Biochemist: One lysine gives this site its character: it sits on a helix of the target, beside a strand, and the binder has to live with its charge. The target is a DNA-binding transcriptional regulator of the Lrp family from Gammaproteobacteria, and the binder is a nanobody.
Target: MPINLDKTDLAILRALQDDGRMTNAELAEKVHLSPTPCLRRIKRLEQAGVIDHYTAEINRSLVGIEISAFVFVQLQRNSKENAAQFERAVEQLNEVQECFVVTGSYDYMLSVATRNLASYDRFIKEKLGDIETVAKVDTTIVLNQVKSRRQLPL
Starting binder: QVQLQESGGGLVQAGGSLRLSCAASRSLDNFNSLNWYRQPPGMQRELVATIINNVARLYADSVKGRFTISRDRARNTVYLQMNSLKPEDTGVYYCNAYYGKASPKGRKDYWGQGTQVTVSS

Structure prediction before any mutation:
């Protein structure tokens, strides 16, 4: 059952979006609760699935990921069978961070990251290019990431 | 089908410059990428410069700041300006146009015959 989120629940969610490693004591102070009721609210939000999971955001350049691209894919025939085959193949490709079914001239948009030009070339021409159902590939290279806020506007 | 023909290779002293040209038999506007590869003696062919989607220009680390890829759309020609050449730049340079279109047998790309570049110390 969905739960109603009160102002305190939203304040907890906003704070955690800014710092997922905030201690319960720090969070409780920030939202004007004692630690026990604060923890109880966090556990309820986790149990209800409002807090989906915790993760780390990694600085790409500091770990040697130099190429980011959006890759648009059109299948030879967009049948359920061809879509399932493509989606299974993409699932195995670590270079693909996201895969969206999209409207328009293409069937999919992929978010792709590779180390360097050589690995990008292999990904496009071999890994993606070897997927039998792919009819057309169109790549847009990310020149600069102007904004990377992933936080929801709560 | 597209035919690609490279020219402009030759012998040059270290520190010198060369400009390679790749003339195409028809428009290259529909290709996903236009590329220069090189094959050093006894080594595998490597991508050194690319124009992706007619806009983005990317370079291998070994040539950044020294090589510039460009094109002349009216003449259906792709260029590679190579400055501050080093003996390590020696090899056969190939022009490549990558279609990005799949067929049942795979992707189509087109290669030139290659042009030799030799950089002496």
């Amino acid at each position: 059952m969905p739960i109603n989120l009160d102002k305190t629940d939203l304040a907890i969610l906003r704070a955690l979006q800014d710092d997922g490693r905030m201690t319960n004591a720090e969070l409780a102070e920030k939202v004007h609760l004692s630690p026990t009721p604060c923890l109880r609210r966090i556990k309820r939000l986790e149990q209800a699935g409002v807090i989906d999971h915790y993760t780390a955001e990694i600085n790409r350049s500091l770990v040697g990921i130099e190429i980011s691209a959006f890759v648009f894919v059109q299948l030879q025939r967009n049948s359920k069978e061809n879509a399932a085959q493509f989606e299974r193949a993409v699932e195995q490709l670590n270079e693909v961070q996201e895969c969206f079914v999209v409207t328009g001239s293409y069937d999919y948009m992929l978010s792709v990251a590779t180390r360097n030009l050589a690995s990008y070339d292999r990904f496009i021409k071999e890994k993606l290019g070897d997927i039998e159902t792919v009819a057309k590939v169109d790549t847009t290279i990310v020149l600069n990431q102007v904004k990377s806020r992933r936080q929801l506007p709560l | 089908q597209v035919q690609l023909q490279e020219s402009g290779g030759g012998l040059v002293q270290a520190g010198g410059s060369l400009r390679l040209s790749c003339a195409a038999s028809r428009s290259l506007d529909n290709f996903n990428s236009l590329n220069w590869y090189r094959q050093p003696p006894g080594m595998q062919r490597e991508l050194v410069a690319t124009i992706i989607n007619n806009v983005a220009r990317l370079y291998a680390d070994s040539v950044k700041g020294r090589f510039t890829i460009s094109r002349d759309r009216a003449r259906n020609t792709v260029y590679l300006q190579m400055n501050s050449l080093k003996p390590e730049d020696t090899g056969v340079y190939y022009c490549n146009a990558y279609y990005g279109k799949a067929s049942p047998k795979g992707r189509k790309d087109y290669w030139g015959q290659g042009t030799q570049v030799t950089v002496s110390s």
How does the starting binder meet that lysine?

Structural biologist: The lysine is K125 of the target. The binder's framework Y37 hydrogen-bonds to it and to the target's D121, while Y98, in CDR3, packs against it and I124. CDR3 also pairs backbone to backbone with the target strand, G100 with V137 and A102 with A135. CDR2 covers a greasy patch: T50 and L58 reach L117, and I52, A56 and L58 reach I141. Both the structures and the binding outcomes are computed from models of the complex; nothing here is measured.

Biochemist: Say we engineer R107->P into the binder. R107 is in CDR3 and has no steady contact with the target. Gain, loss, or no real change in binding?

Structural biologist: No real change is predicted, so the reference stays as it is. P107 doesn't reach the target either, which probably explains why so drastic a swap matters so little.

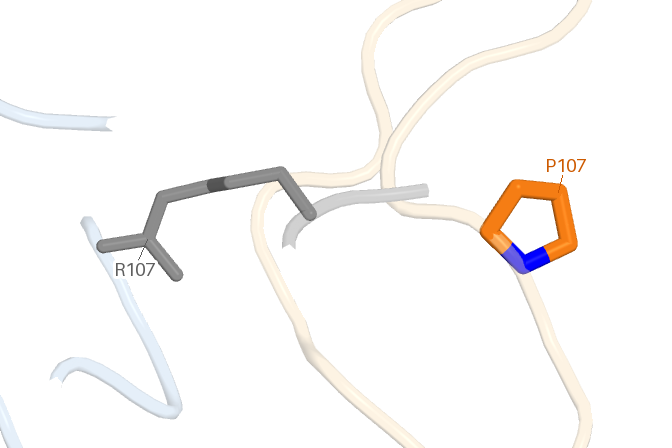
Close-up of R107->P, with the old side chain in gray, the new one in orange and the old binder laid onto the new pose; no target residue is close enough to be drawn. Only one of the repeated predictions is pictured each time, with dashes for its possible hydrogen bonds; the text follows the consensus of the predictions, so the two can differ.

Biochemist: I'm thinking about N35->I/L58->F. N35, in CDR1, only grazes the target's K125; L58, in CDR2, packs on L117 and I141. Worth it?

Structural biologist: Probably not; binding is predicted to fall sharply, and the reference stands. The model finds no reliable way to dock this mutant, so there are no new contacts to read. The bulkier F58 may not fit the space L58 fills, but N35->I changed too, and the pair can't be separated.

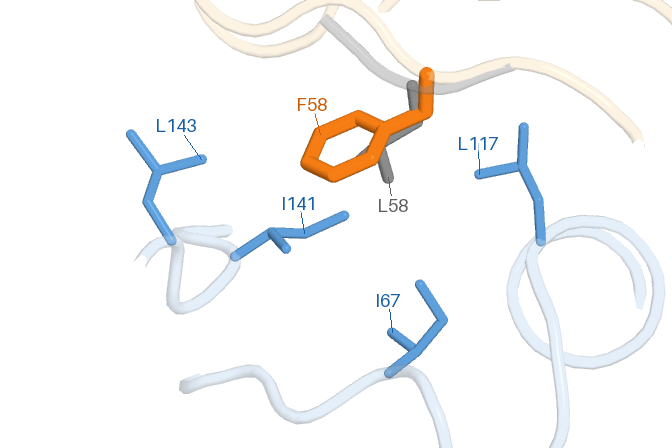
Close-up of L58->F beside the target's I67, L117, I141 and L143.

Biochemist: Does Y98->F leave binding intact? Y98 packs on the target's I124 and K125.

Structural biologist: Yes, and it is predicted to improve it, so F98 joins the reference. F98 keeps both contacts, although A102 loses its packing on the target's A135. The ring stays and only the hydroxyl goes, so perhaps that polar group was poorly placed beside greasy I124.

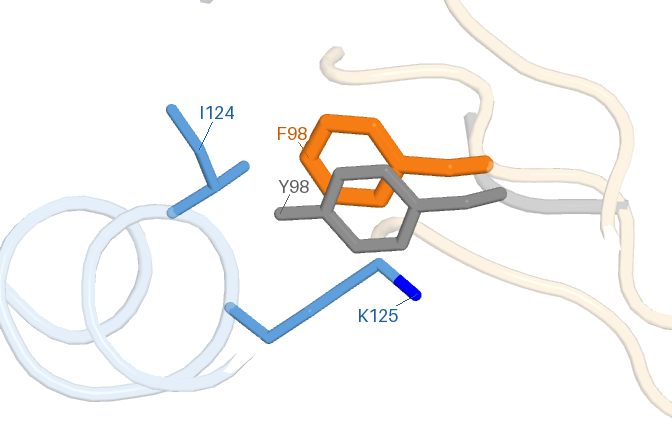
Close-up of Y98->F with the target's I124 and K125.

Biochemist: Could I trouble you to assess whether K101->Y/A102->F makes this a better or a worse binder? Both are in CDR3. K101 skims the target's A135 and K136, and A102 pairs with A135 through its backbone.

Structural biologist: A better binder, by prediction, and both edits carry forward. Y101 now packs on K136. F102 keeps the backbone hydrogen bond to A135 and adds packing on G129, V134, A135 and V137, while A56 loses its hold on I141. A likely reason is that a small residue and a lysine facing another lysine give way to two aromatic rings. How the gain divides between them is unknown.

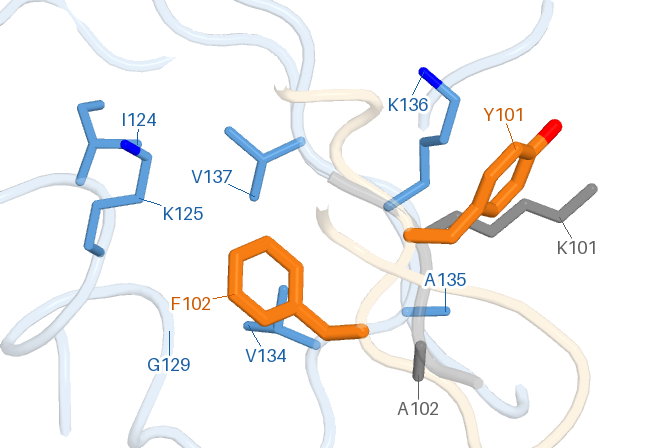
Close-up of K101->Y and A102->F with the target's I124, K125, G129, V134, A135, K136 and V137.

Biochemist: Say what L58->V/Y99->N does to the interaction with the target. L58 still packs on L117 and I141; Y99, in CDR3, lightly brushes K136 and V137.

Structural biologist: It is predicted to loosen it badly, so the reference is unchanged. Once more the model can't place the binder with confidence. V58 is smaller and may fill the greasy patch less well, but Y99->N could be responsible instead.

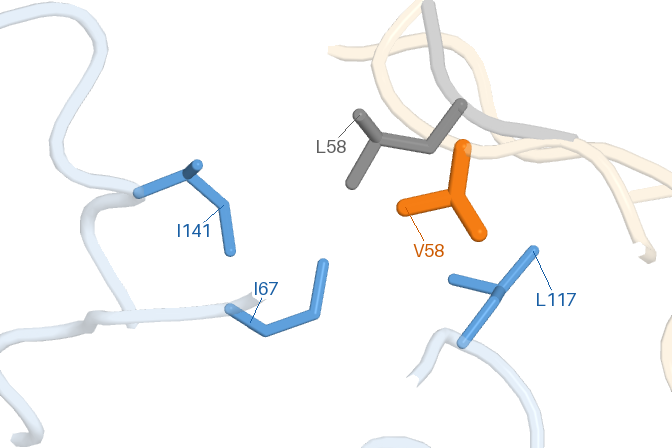
Close-up of L58->V, laid onto the earlier design's pose, with the target's I67, L117 and I141.

Biochemist: Say we engineer I52->A/G100->P. I52, in CDR2, packs on the target's Y120 and I141; G100 pairs with V137 through its backbone. Gain, loss, or no real change?

Structural biologist: A loss is predicted, though not a collapse, and the edits are dropped. A52 merely grazes I141 and no longer reaches Y120. P100 keeps the backbone hydrogen bond, and A56 picks up L143. Trimming I52 removes greasy surface, a plausible cost, but the proline may contribute too.

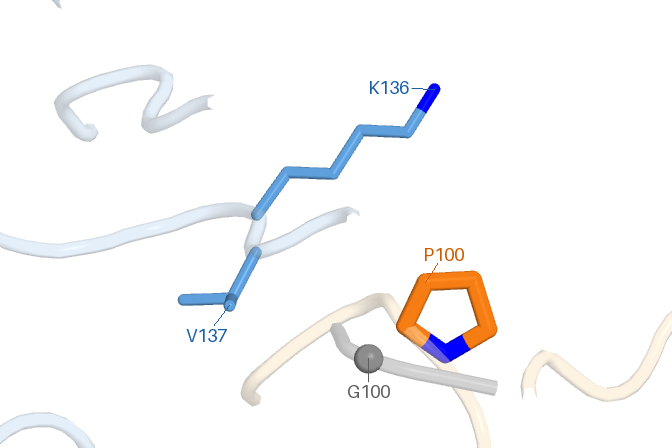
Close-up of G100->P with the target's K136 and V137.

Biochemist: I'm thinking about T50->W/G100->S. T50, in CDR2, packs on the target's L117, and G100 still pairs with V137. Worth it?

Structural biologist: Probably not; a large drop in binding is predicted, and the reference holds. No dependable docked arrangement emerges. Tryptophan is far bulkier than threonine and could crowd the site, but the serine arrived with it, so neither can be blamed alone.

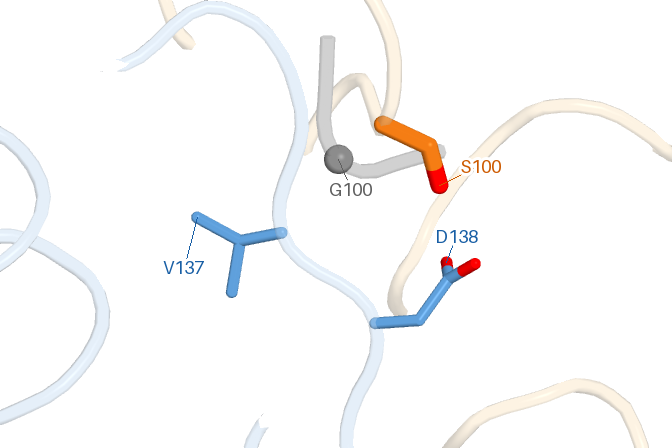
Close-up of G100->S with the target's V137 and D138.

Biochemist: Does F98->M leave binding intact? F98 packs on the target's I124 and K125.

Structural biologist: No, it is predicted to impair binding severely, so F98 stays. M98 still packs on K125 but loses I124. Elsewhere A56 regains I141 and L58 reaches I67, which evidently doesn't compensate. Losing the aromatic ring is the likeliest cost in this reference.

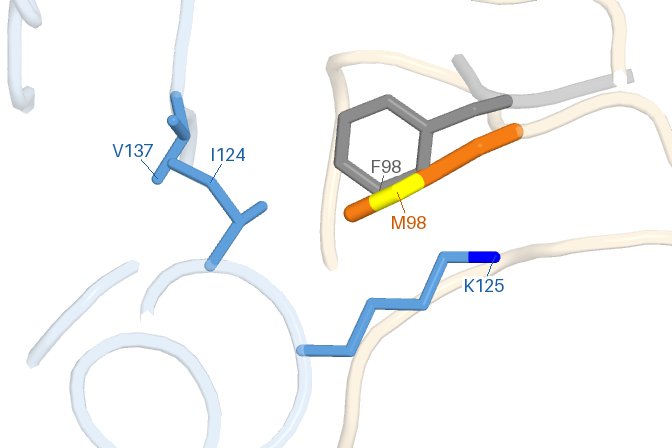
Close-up of F98->M with the target's I124, K125 and V137.

Biochemist: Could I trouble you to assess G100->A by itself? G100 pairs with the target's V137 through its backbone. Better or worse binder?

Structural biologist: A worse binder, by prediction, and G100 remains. A100 keeps that hydrogen bond, and other contacts even appear: I52 on T139, N53 to D138, A56 on I141. The contacts therefore don't explain the loss. Perhaps there is little room for any side chain here.

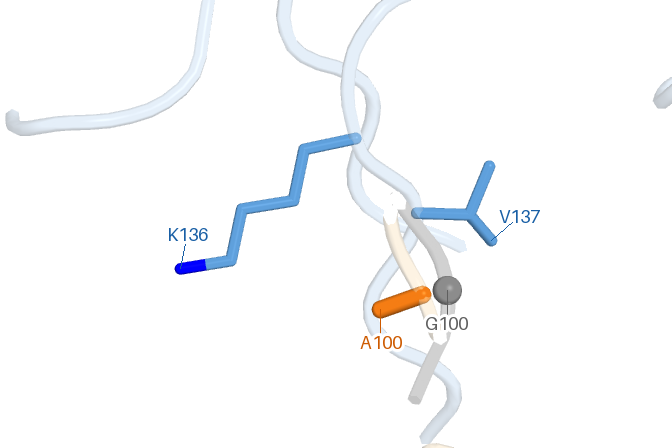
Close-up of G100->A with the target's K136 and V137.

Biochemist: Say what F98->Y/F102->N does to the interaction. F98 packs on the target's I124 and K125; F102 packs on G129, V134, A135 and V137 and pairs with A135 through its backbone.

Structural biologist: It is predicted to loosen it greatly, and the reference keeps both phenylalanines. Y98 holds the same two contacts. N102 keeps the backbone hydrogen bond but loses all the side-chain packing. A small polar group replacing a greasy ring probably hurts, though the returning hydroxyl at 98 may share the blame.

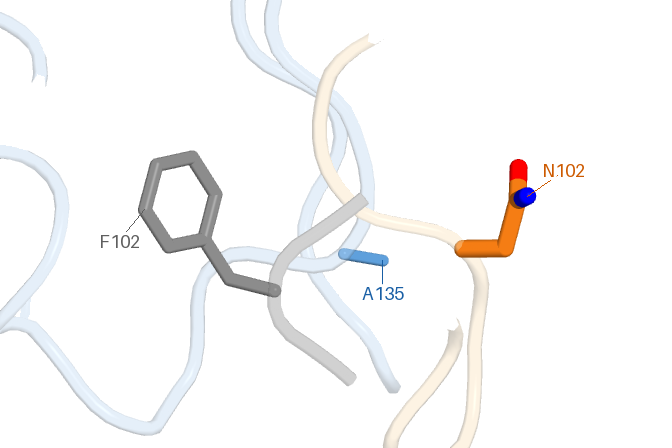
Close-up of F102->N, with the old binder laid onto the new pose, beside the target's A135.

Biochemist: Say we engineer N53->F. N53, in CDR2, uses its side chain to hydrogen-bond to the backbone of the target's T139. Gain, loss, or no real change?

Structural biologist: A large loss is predicted, so N53 stays. The modelled complex loses its definition, leaving no new contacts to trust. Phenylalanine's side chain can't hydrogen-bond, so it can't replace what N53 offers, and it is bulkier as well.

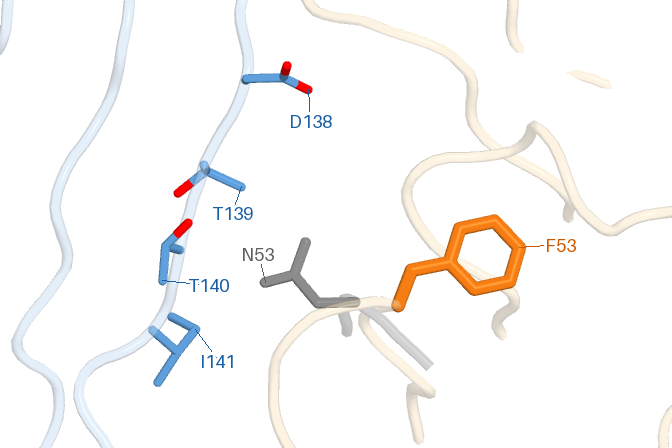
Close-up of N53->F with the target's D138, T139, T140 and I141.

Biochemist: I'm thinking about Y59->H. Y59, in CDR2, makes only marginal contact with the target's L117. Worth it?

Structural biologist: Probably not; binding is predicted to fall a long way, and the reference keeps Y59. The docked position becomes unreliable too. So slight a contact doesn't account for so big a drop. Y59 may matter more for the shape of the binder than for touching the target, but that is a guess.

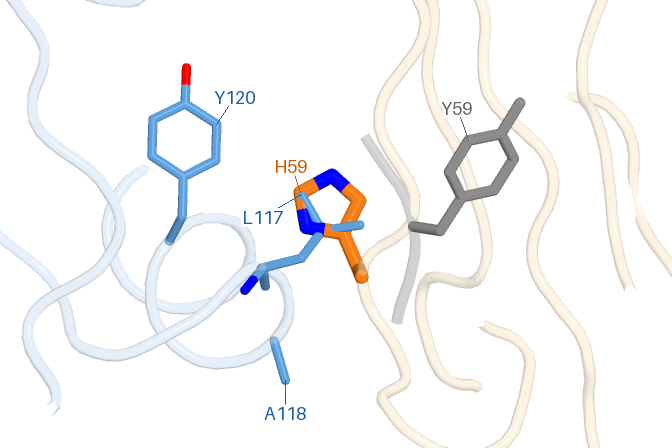
Close-up of Y59->H, laid onto the earlier design's pose, with the target's L117, A118 and Y120.

Biochemist: Does Y99->D/R107->I leave binding intact? Y99 lightly brushes the target's K136 and V137, and R107 touches nothing steadily.

Structural biologist: Yes, and it is predicted to improve it, so both edits enter the reference. I107 now packs on K125, while D99 has no steady contact. N96 gains a hydrogen bond to K125, I52 packs on T139, A56 returns to I141, and F98 gives up I124 and now rests on V137. Replacing an arginine near K125 with a greasy side chain that can lie along the lysine's carbon chain probably helps, but D99's share is unknown.

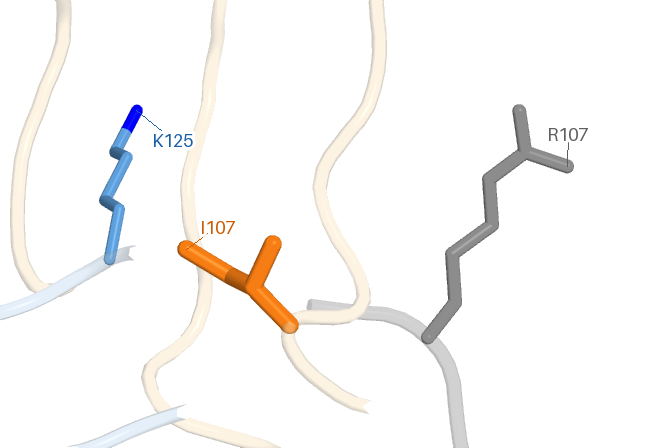
Close-up of R107->I, with the old binder laid onto the new pose, beside the target's K125.

Biochemist: Could I trouble you to assess F98->V/I107->T? F98 now packs on the target's V137, and I107 on K125. Better or worse binder?

Structural biologist: A much worse binder, by prediction, and the edits are discarded. V98 barely reaches K125, T107 reaches nothing steadily, and I52 loses T139. Both new side chains are smaller, which fits the lost packing, but the two effects can't be told apart.

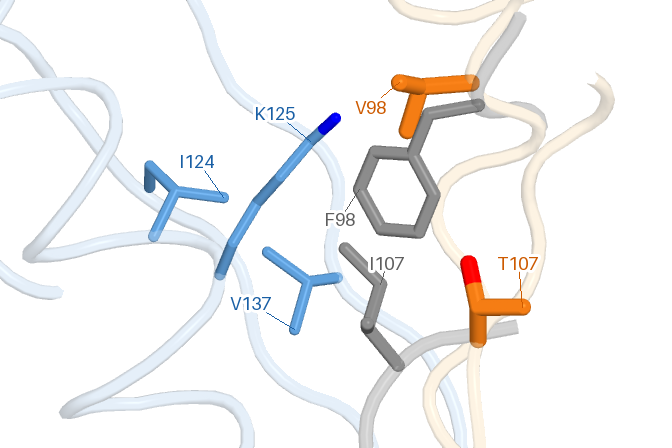
Close-up of F98->V and I107->T with the target's I124, K125 and V137.

Biochemist: Say what F98->M does to the interaction now that D99 and I107 are in place. F98 packs on the target's V137.

Structural biologist: Nothing notable; the interaction is predicted to hold, and the reference keeps F98. M98 moves to K125, F102 adds K136, and N96 loses its hydrogen bond to K125. The same edit was costly before, so its effect depends on its neighbors. Methionine is long and greasy enough that it may serve here.

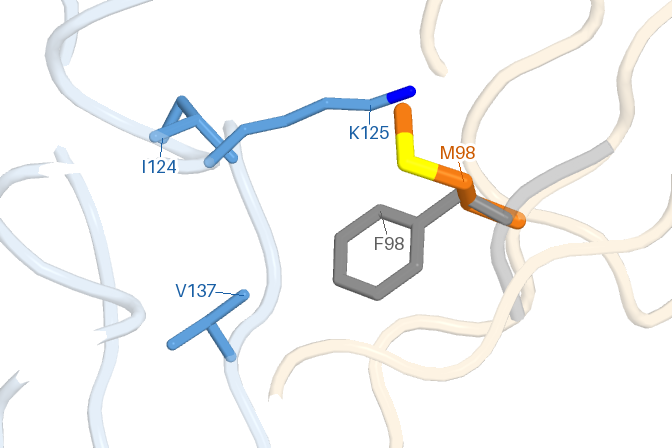
Close-up of F98->M with the target's I124, K125 and V137.

Biochemist: Say we engineer L58->Y/F98->L. L58 packs on the target's L117 and I141, and F98 on V137. Gain, loss, or no real change?

Structural biologist: A large loss is predicted, and the reference is unchanged. The model can't settle on a pose. Y58 brings bulk and a polar hydroxyl into a greasy patch, a reasonable suspect, but F98->L also gives up a ring.

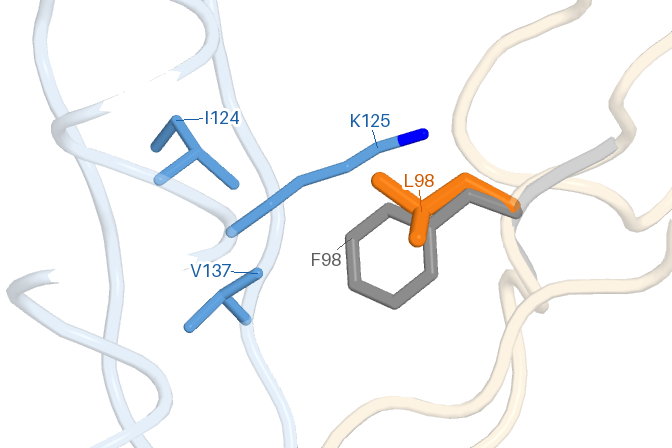
Close-up of F98->L, laid onto the earlier design's pose, with the target's I124, K125 and V137.

Biochemist: Which design is the best overall, then?

Structural biologist: The reference that took in Y99->D/R107->I. It carries F98, D99, Y101, F102 and I107, and is predicted to bind far better than the start, though its modelled interface deserves only moderate confidence.
Final binder: QVQLQESGGGLVQAGGSLRLSCAASRSLDNFNSLNWYRQPPGMQRELVATIINNVARLYADSVKGRFTISRDRARNTVYLQMNSLKPEDTGVYYCNAFDGYFSPKGIKDYWGQGTQVTVSS

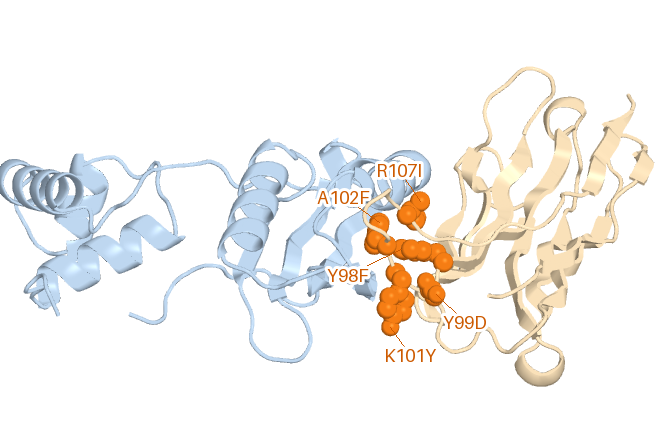
The whole final complex, with the target in pale blue, the binder in pale orange and the side chains that differ from the start as orange spheres.

Biochemist: What does this target want from a binder?

Structural biologist: The predictions favor a greasy CDR2, with L58 on the target's L117 and I141, and I52 on Y120, T139 and I141. Every mutant that changes L58 falls far, though always with a second edit. N53 should stay, as a side chain that can hydrogen-bond to T139's backbone, and Y59 is best left alone even though its contacts don't say why.

In CDR3, the predictions favor G100 opposite V137: alanine alone costs binding, and proline and serine appear only in losing pairs. Position 102 wants a large greasy side chain against G129, V134, A135 and V137, and Y101 suits K136, though those two arrived together. At 98, phenylalanine is the safest choice; methionine holds up only in the later reference, and valine and leucine appear only in pairs that fail.

Around K125, the predictions favor side chains that pack on it, hydrogen-bond to it or carry the opposite charge: I107, Y37 and N96, and D109, which forms a salt bridge. Another positive charge there looks unhelpful, though R107->P shows that removing one isn't enough by itself. Similarly, K64 pairs well with the target's E66, while D61 sits near it with the same charge, a possible weak spot that remains untested.